Designing a nanobody against a helix-turn-helix domain-containing protein

A surface that mixes oily side chains, charged groups and exposed backbone poses a chemical problem: a binder must cover the nonpolar parts without leaving buried polar groups unpaired. This site, on a helix-turn-helix domain-containing protein from Enterobacterales, is such a surface, built mostly from strands.

Target sequence: MKVSTQNLTNKDDIRLIRDFISQNRGGKEVIARILEAYGFTTRITLCKQLGVSQSTMANRYARDTFPADWVIVCHLETGVSLIWLSTGVGSKFVDGRDDQSVHLKRIDITNGNLTPQNDALVDISTIPEGLHSPFILTSDKTTYLADSYDGELVDGLWFIEIDGIASVRELYRFPARRVRIENGKASFECQLDDIKILGKIISQTIFF

Starting nanobody: EVQLVESGGGLVQAGGSLRLSCVASGIISSSKSMAWYRQPPGNERDWVATIMRGSTTYADSVKGRFTVSRDNAKNTLYLQMNSLEPEDTATYYCWDIYRGIWGQGTLVTVSS

Co-folded model of the target and the binder:
């Protein structure tokens, strides 16, 4: 699935890039942005990265030549926006999605077993502030946002392990370290020490 | 295929004792976590006791009167019921926590 980007709707930015290419100038500023994108402090290191001679770099820098070829390579290697590299305008990353999104670890629960999955890209606005180490957890038809947790157990939905079997269960704390566990079909009680808390469930998405 | 079979139910006078058994057949023999439930006439199933690897846990209504134990060599879960009261009248079920498997139940009737 292709992700629609707001930078593709910014025709003025594309026109600006076309103008820089047509005039074949602005290269000093572009090279500075390429250095920033790679995290380099010297043009010598950039030469090694790009596989070009120091004389080629020096000539293009001195002549202020627009280095379209180096912009393409830098974009492909770093993910930094073509528009930003070329013009300095806008966000370093397309759509600001990297600024608005985070990669979270994703774990699937199947028959009580945990299977790591590819990271999920999640909109940061859907993640509450104050979480320690959030991750995505999937079980059956439900997707959860979970957070690693080592504090006190409170009533709520938890990612737990009993006898090596992982599940998401609703827990209720009682005095004397007792816990009631709900599984939709039945409830039972056990001692808090009988369970291993793997994370706190923050939110869920259920498909019907 | 896994089956749970409860036995040991019957009629007993208040103050009496019964020992229920739940025999597991099939691959369930490696399971360490089981529970007892009961269903009073006309009511829903209620949790009674849980046995885990390292502990047992009891509903408040039966604590001190009921004891759950397990014989792993026989794949048998036991419920020793002492000081029985008429309110203990119910069909008793054993339950495999992980597979969600119920037995057919055994009826206990406690007369006053």
């Amino acid at each position: 699935m292709k992700v629609s980007t707001q930078n593709l709707t910014n025709k003025d930015d594309i026109r600006l890039i076309r103008d820089f290419i047509s005039q074949n100038r602005g290269g000093k500023e572009v090279i500075a942005r390429i250095l920033e994108a790679y995290g380099f402090t010297t043009r010598i290191t950039l030469c090694k990265q790009l596989g070009v001679s120091q004389s080629t770099m020096a000539n293009r820098y001195a002549r202020d030549t627009f280095p379209a070829d180096w912009v393409i390579v830098c974009h492909l290697e770093t993910g930094v926006s073509l528009i930003w590299l070329s013009t300095g305008v806008g966000s370093k990353f397309v759509d600001g999605r990297d600024d608005q999104s985070v990669h979270l670890k994703r774990i699937d629960i199947t028959n009580g077993n945990l299977t790591p999955q590819n990271d999920a890209l999640v909109d940061i606005s859907t993640i509450p502030e104050g979480l320690h180490s959030p991750f995505i957890l999937t079980s059956d038809k439900t997707t959860y946002l979970a957070d690693s947790y080592d504090g006190e157990l409170v009533d709520g939905l938890w990612f737990i392990e009993i006898d090596g079997i992982a599940s998401v269960r609703e827990l209720y704390r009682f005095p004397a370290r007792r816990v009631r566990i709900e599984n939709g079909k039945a409830s039972f009680e056990c001692q808090l020490d009988d369970i291993k808390i793997l994370g706190k469930i923050i939110s869920q998405t259920i498909f019907f | 295929e896994v089956q749970l079979v409860e036995s040991g139910g019957g009629l007993v006078q208040a103050g009496g004792s019964l020992r229920l058994s739940c025999v597991a057949s099939g691959i369930i023999s490696s399971s360490k976590s089981m529970a007892w439930y009961r269903q009073p006439p006309g009511n829903e199933r209620d949790w009674v006791a849980t046995i885990m690897r390292g502990s047992t846990t009891y509903a408040d209504s039966v604590k001190g009167r009921f004891t759950v134990s397990r014989d792993n060599a026989k794949n048998t879960l036991y419920l020793q019921m002492n000081s029985l009261e008429p309110e203990d009248t119910a069909t008793y079920y054993c339950w495999d926590i992980y597979r969600g498997i119920w037995g057919q139940g055994t009826l206990v009737t406690v007369s006053s």

None of these binders has been made or tested, and every structure and binding effect is a prediction. Residues are numbered sequentially along each chain, not by an antibody scheme. All mutations are in the binder, whose binding loops are CDR1, CDR2 and CDR3. Each design is built from and compared with the working design, the best so far.

Problem 1. Binder T50, in CDR2, hydrogen-bonds to the backbone of target E189. What does T50S do?

Solution. It is predicted to diminish binding, and no reliable pose emerges. Serine keeps the hydroxyl, so threonine's methyl group may help to orient it.

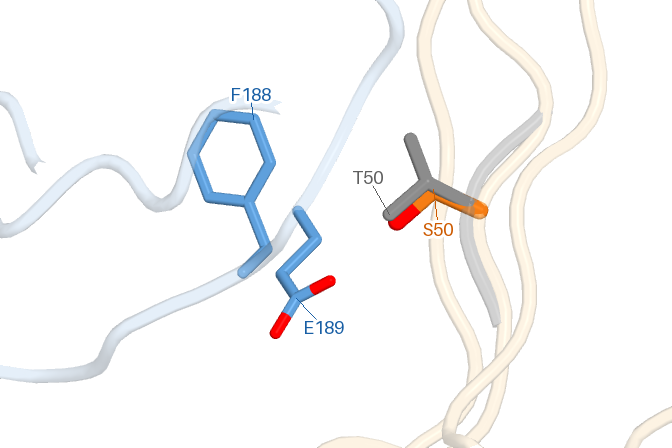
T50S laid onto the earlier pose near target F188 and E189, with the old side chain gray, the new one orange and target residues blue. Here and below, any dashes link polar atoms that lie close in one sampled model; the description keeps to bonds found in a majority of the models.

Problem 2. What if T50Y places an aromatic ring at that same backbone contact?

Solution. The design scores below the starting nanobody, with its placement uncertain. Tyrosine probably carries its hydroxyl too far out for a position that suits threonine's shape.

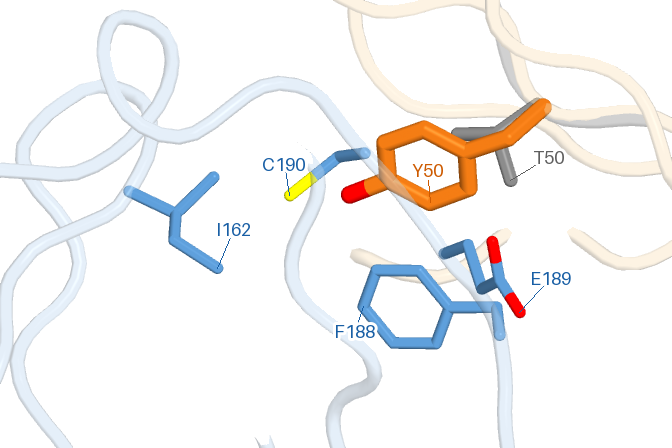
T50Y overlaid on the earlier pose beside target I162, F188, E189 and C190.

Problem 3. In CDR2, R53 forms a salt bridge with target D163, and Y58 grazes target R178. How does R53F/Y58E fare?

Solution. It is predicted to bind worse, and its contacts are unresolved. Phenylalanine cannot form the salt bridge, but either mutation could be responsible.

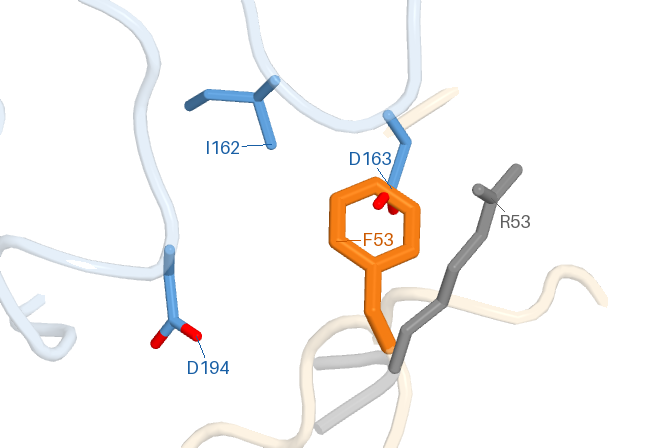
R53F overlaid on the earlier pose near target I162, D163 and D194.

Problem 4. T57, in CDR2, rests against target E189 and C190. What follows from T57I?

Solution. The result is a predicted loss, without a dependable pose. Isoleucine may be too large or too oily for this partly polar spot.

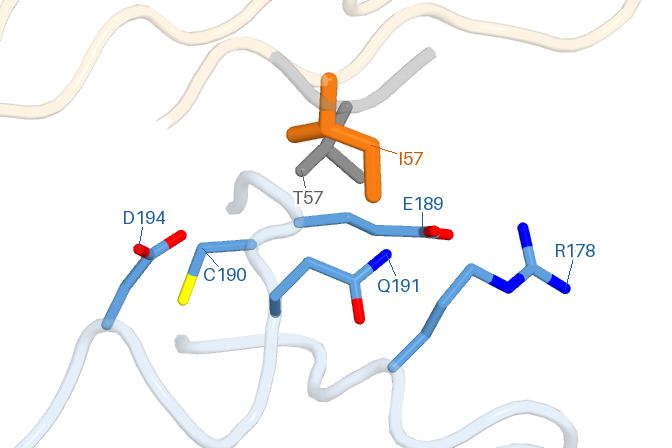
T57I with target R178, E189, C190, Q191 and D194.

Problem 5. S33, in CDR1, hydrogen-bonds to target D163. How does S33N compare?

Solution. It scores below the working design and cannot be placed reliably. Asparagine can also donate a hydrogen bond, so its extra length may be the difficulty.

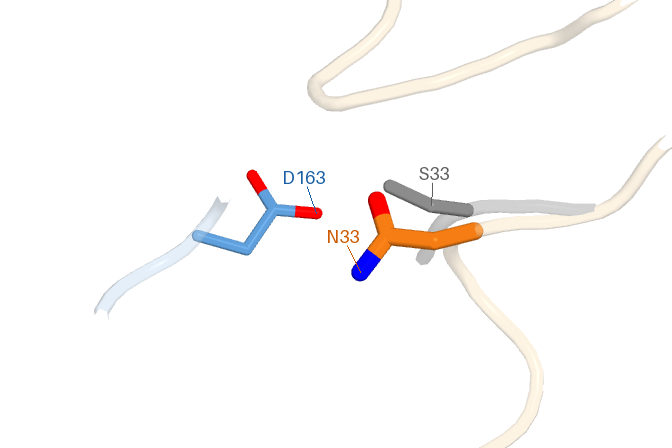
S33N overlaid on the earlier pose beside target D163.

Problem 6. G100, in CDR3, has no consistent contact with the target. What does G100K do?

Solution. It is predicted to diminish binding, with no clear pose to explain why. A long, positive side chain might disturb the loop or repel nearby target R169.

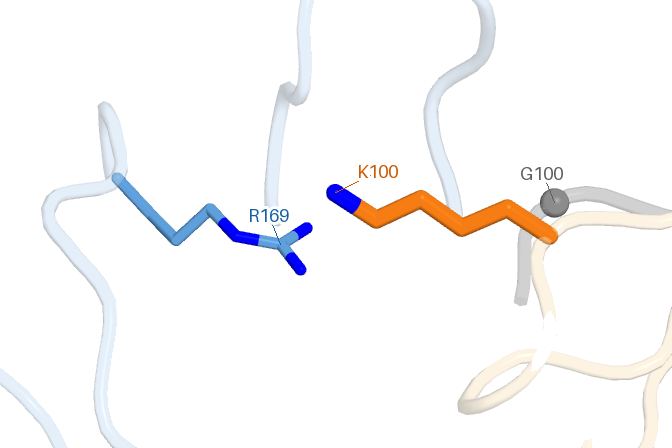
G100K overlaid on the earlier pose near target R169.

Problem 7. Binder T50 bonds to the target's E189 backbone, Y58 brushes target R178, and Y98 in CDR3 leans on target I165. What about T50Y/Y58W/Y98D?

Solution. This design is predicted to bind worse, and its interface is uncertain. T50Y is unfavorable alone, so little can be concluded about the other two mutations.

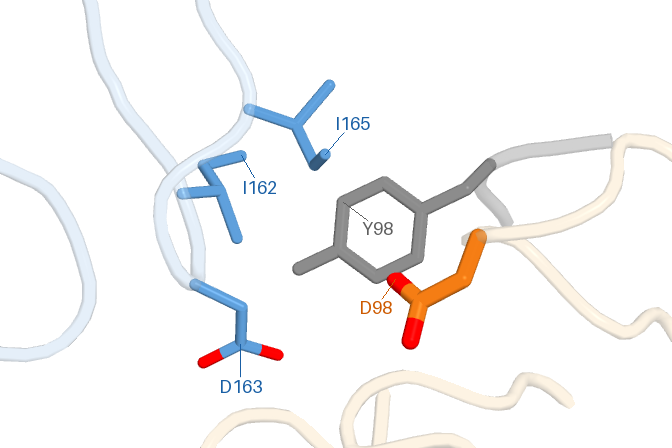
Y98D overlaid on the earlier pose near target I162, D163 and I165.

Problem 8. M52, in CDR2, nestles among target I162, F188, C190 and D194. What is the effect of M52H?

Solution. It brings a predicted loss and no trustworthy pose. A rigid, polar ring probably fits this largely nonpolar patch less well than flexible methionine. The starting nanobody remains the working design.

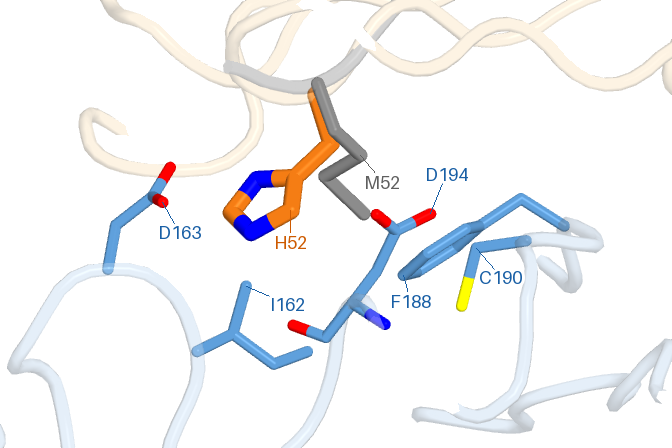
M52H overlaid on the earlier pose among target I162, D163, F188, C190 and D194.

Problem 9. Binder Y98 lies against target I165. How does Y98T fare?

Solution. It is predicted to boost binding greatly and joins the working design. T98 touches both I162 and I165 of the target, suggesting that a compact, branched side chain fits them better than a large ring. The gain comes although framework D60 loses its salt bridge to target R178.

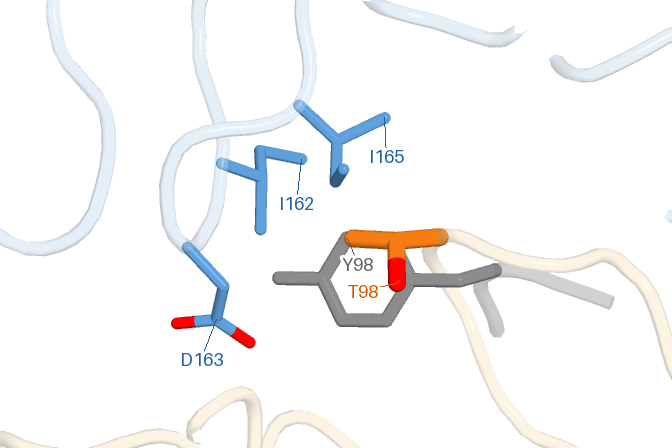
Y98T with target I162, D163 and I165.

Problem 10. G54, in CDR2, only skims target D194, while binder G100 has no regular partner. What does G54K/G100S do?

Solution. It scores above the working design, and both mutations carry forward. K54 lies against target D193 and D194, hydrogen-bonding to the backbone of the first and, through its own backbone, to the second. Binder S55 adds a bond from its backbone to D194, while S100 just reaches target N183. Lysine beside two aspartates plausibly helps, but neither mutation is tested alone.

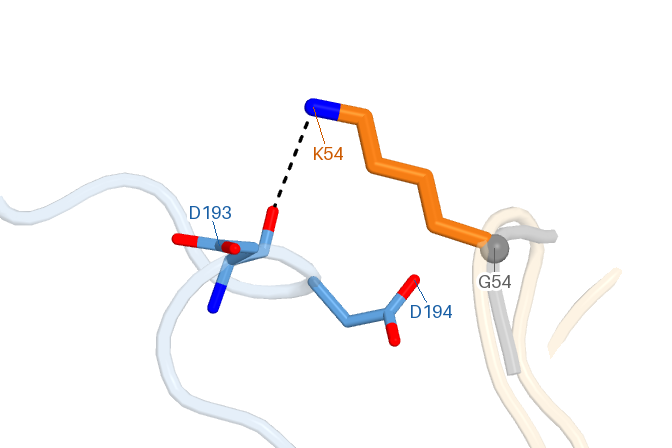
G54K with target D193 and D194.

Problem 11. Binder R53, K54 and S55 now all hydrogen-bond to target D194, with K54 also engaging target D193 and S55 touching target Q191. How does R53S/K54T/S55N compare?

Solution. It is predicted to bind worse. S53 bonds to target D163 and N55 keeps the bonds to D194, but T54 loses D193 and hardly reaches D194. Those lost contacts, or the removal of two positive charges near acidic residues, may explain the result.

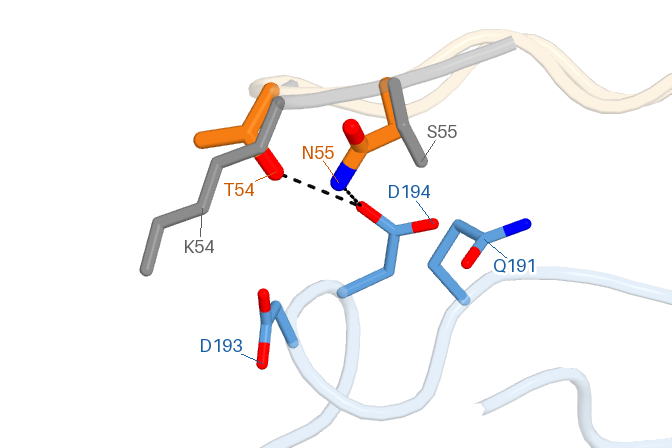
S55N and K54T with target Q191, D193 and D194.

Problem 12. Binder M52 now contacts target I162, C190 and D194, while S55 touches target Q191 and bonds to D194. What follows from M52K/S55H?

Solution. The predicted loss is large, and no convincing pose appears. Burying lysine's charge in methionine's place is a likely cost, though the two effects are not separated.

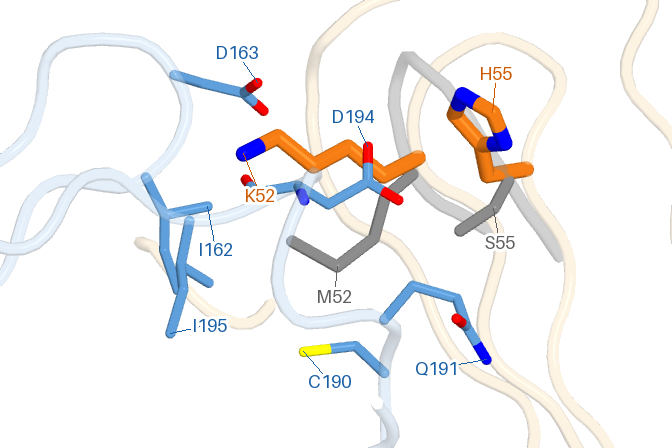
M52K/S55H overlaid on the earlier pose near target I162, C190, Q191 and D194.

Problem 13. I97, in CDR3, sits against target F188. What does I97V do?

Solution. Predicted binding is essentially unchanged, so I97 stays. V97 touches target I162 and F188, while binder T50 gains contact with F188 and binder R53 with target D163. The added contacts bring no evident benefit, and either branched hydrophobe seems to serve.

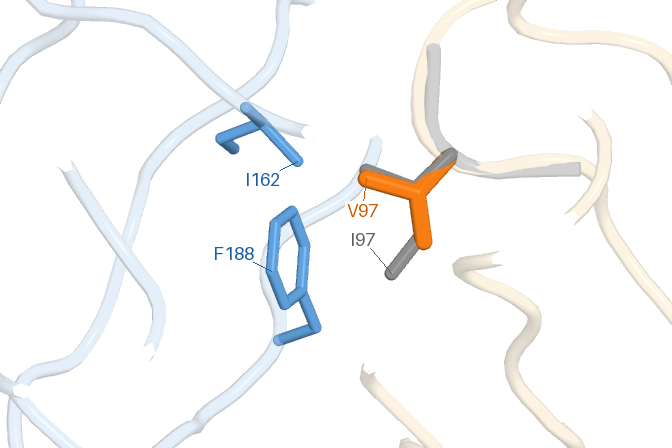
I97V with target I162 and F188.

Problem 14. With binder M52 against target I162, C190 and D194, and binder S55 against target Q191 and D194, how does M52N/S55Y fare?

Solution. It scores far below the working design, leaving its contacts undetermined. Tyrosine may crowd the site, but the result also fits a preference for a nonpolar side chain at position 52.

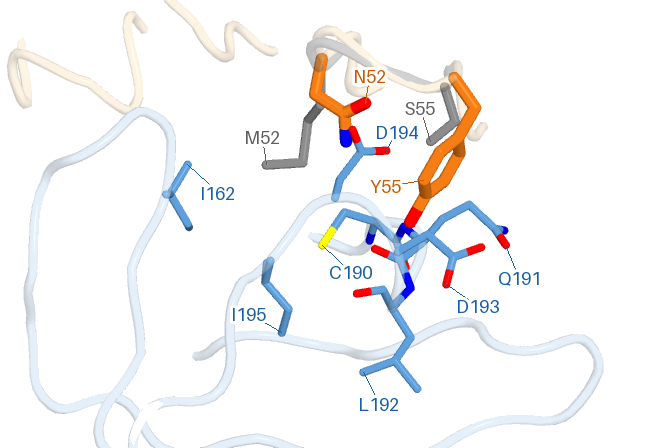
M52N/S55Y overlaid on the earlier pose near target I162, C190, Q191, D193 and D194.

Problem 15. S31, in CDR1, has no stable target contact. Binder R53 bonds through its backbone to target D194, and S55 meets target Q191 and D194. What about S31I/R53K/S55H?

Solution. This is a predicted gain, and all three mutations are kept. H55 lies against Q191 and D194 and retains its backbone bond to D194, while its side chain bonds to target D193. Neither I31 nor K53 makes a lasting contact, so histidine's longer reach is a plausible, though unisolated, cause. Its presence here also points to M52K as the likelier liability in design 12.

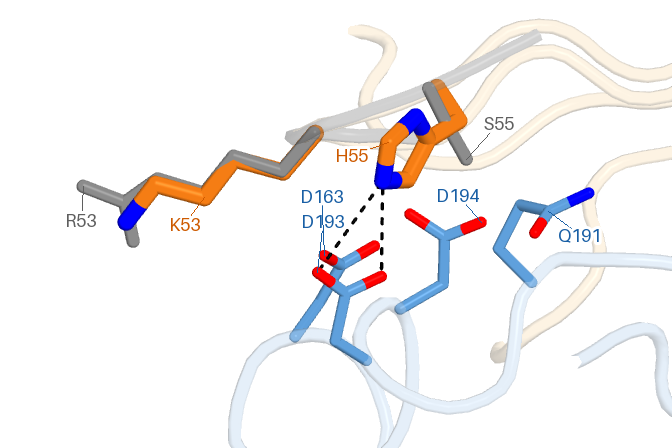
S55H and R53K with target D163, Q191, D193 and D194.

Problem 16. Binder T50 bonds to the backbone of target E189, and T98 rests on target I162 and I165. What does T50Y/T98E do?

Solution. It is predicted to bind far worse, with no credible pose. T50Y is already unfavorable alone, and a charged glutamate against two isoleucines may add to the cost.

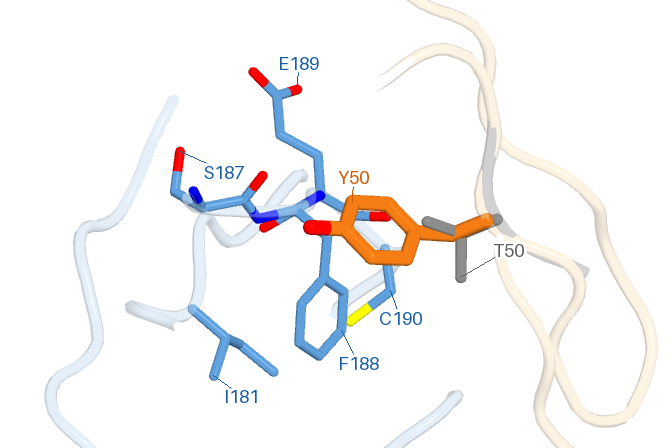
T50Y overlaid on the earlier pose near target I181, S187, F188, E189 and C190.

The best design overall is design 15, which carries S31I/R53K/G54K/S55H/Y98T/G100S. It is predicted to bind far better than the starting nanobody, and its interface is modelled with confidence.

Final sequence: EVQLVESGGGLVQAGGSLRLSCVASGIISSIKSMAWYRQPPGNERDWVATIMKKHTTYADSVKGRFTVSRDNAKNTLYLQMNSLEPEDTATYYCWDITRSIWGQGTLVTVSS

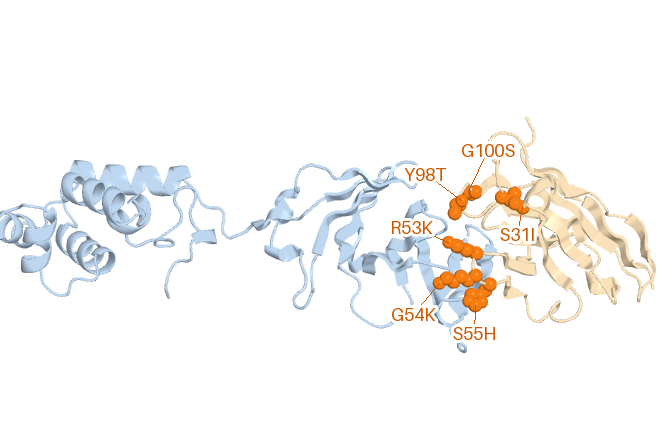
The final complex, with the target pale blue, the binder pale orange and side chains that differ from the start as orange spheres.

The predictions favor a binder that covers the target's nonpolar strand residues with well-fitted side chains. Binder W47, W95 and I97 gather around target F188, with valine also tolerated at 97. Flexible M52 covers target I162 and C190, and compact T98, the clearest single improvement, meets target I162 and I165.

Around this core, they favor hydrogen bonds from binder S33 to target D163, and from binder Y37 and T50 to the target backbone at S187 and E189, with binder T57 packed alongside. Facing target D193 and D194, they favor hydrogen-bond donors such as K54 and H55, although both arrive with other mutations.

They disfavor polar or charged replacements for M52, serine or tyrosine at 50, asparagine at 33, isoleucine at 57 and lysine at 100. Acidic residues at 98 look doubtful too, but appear only alongside T50Y.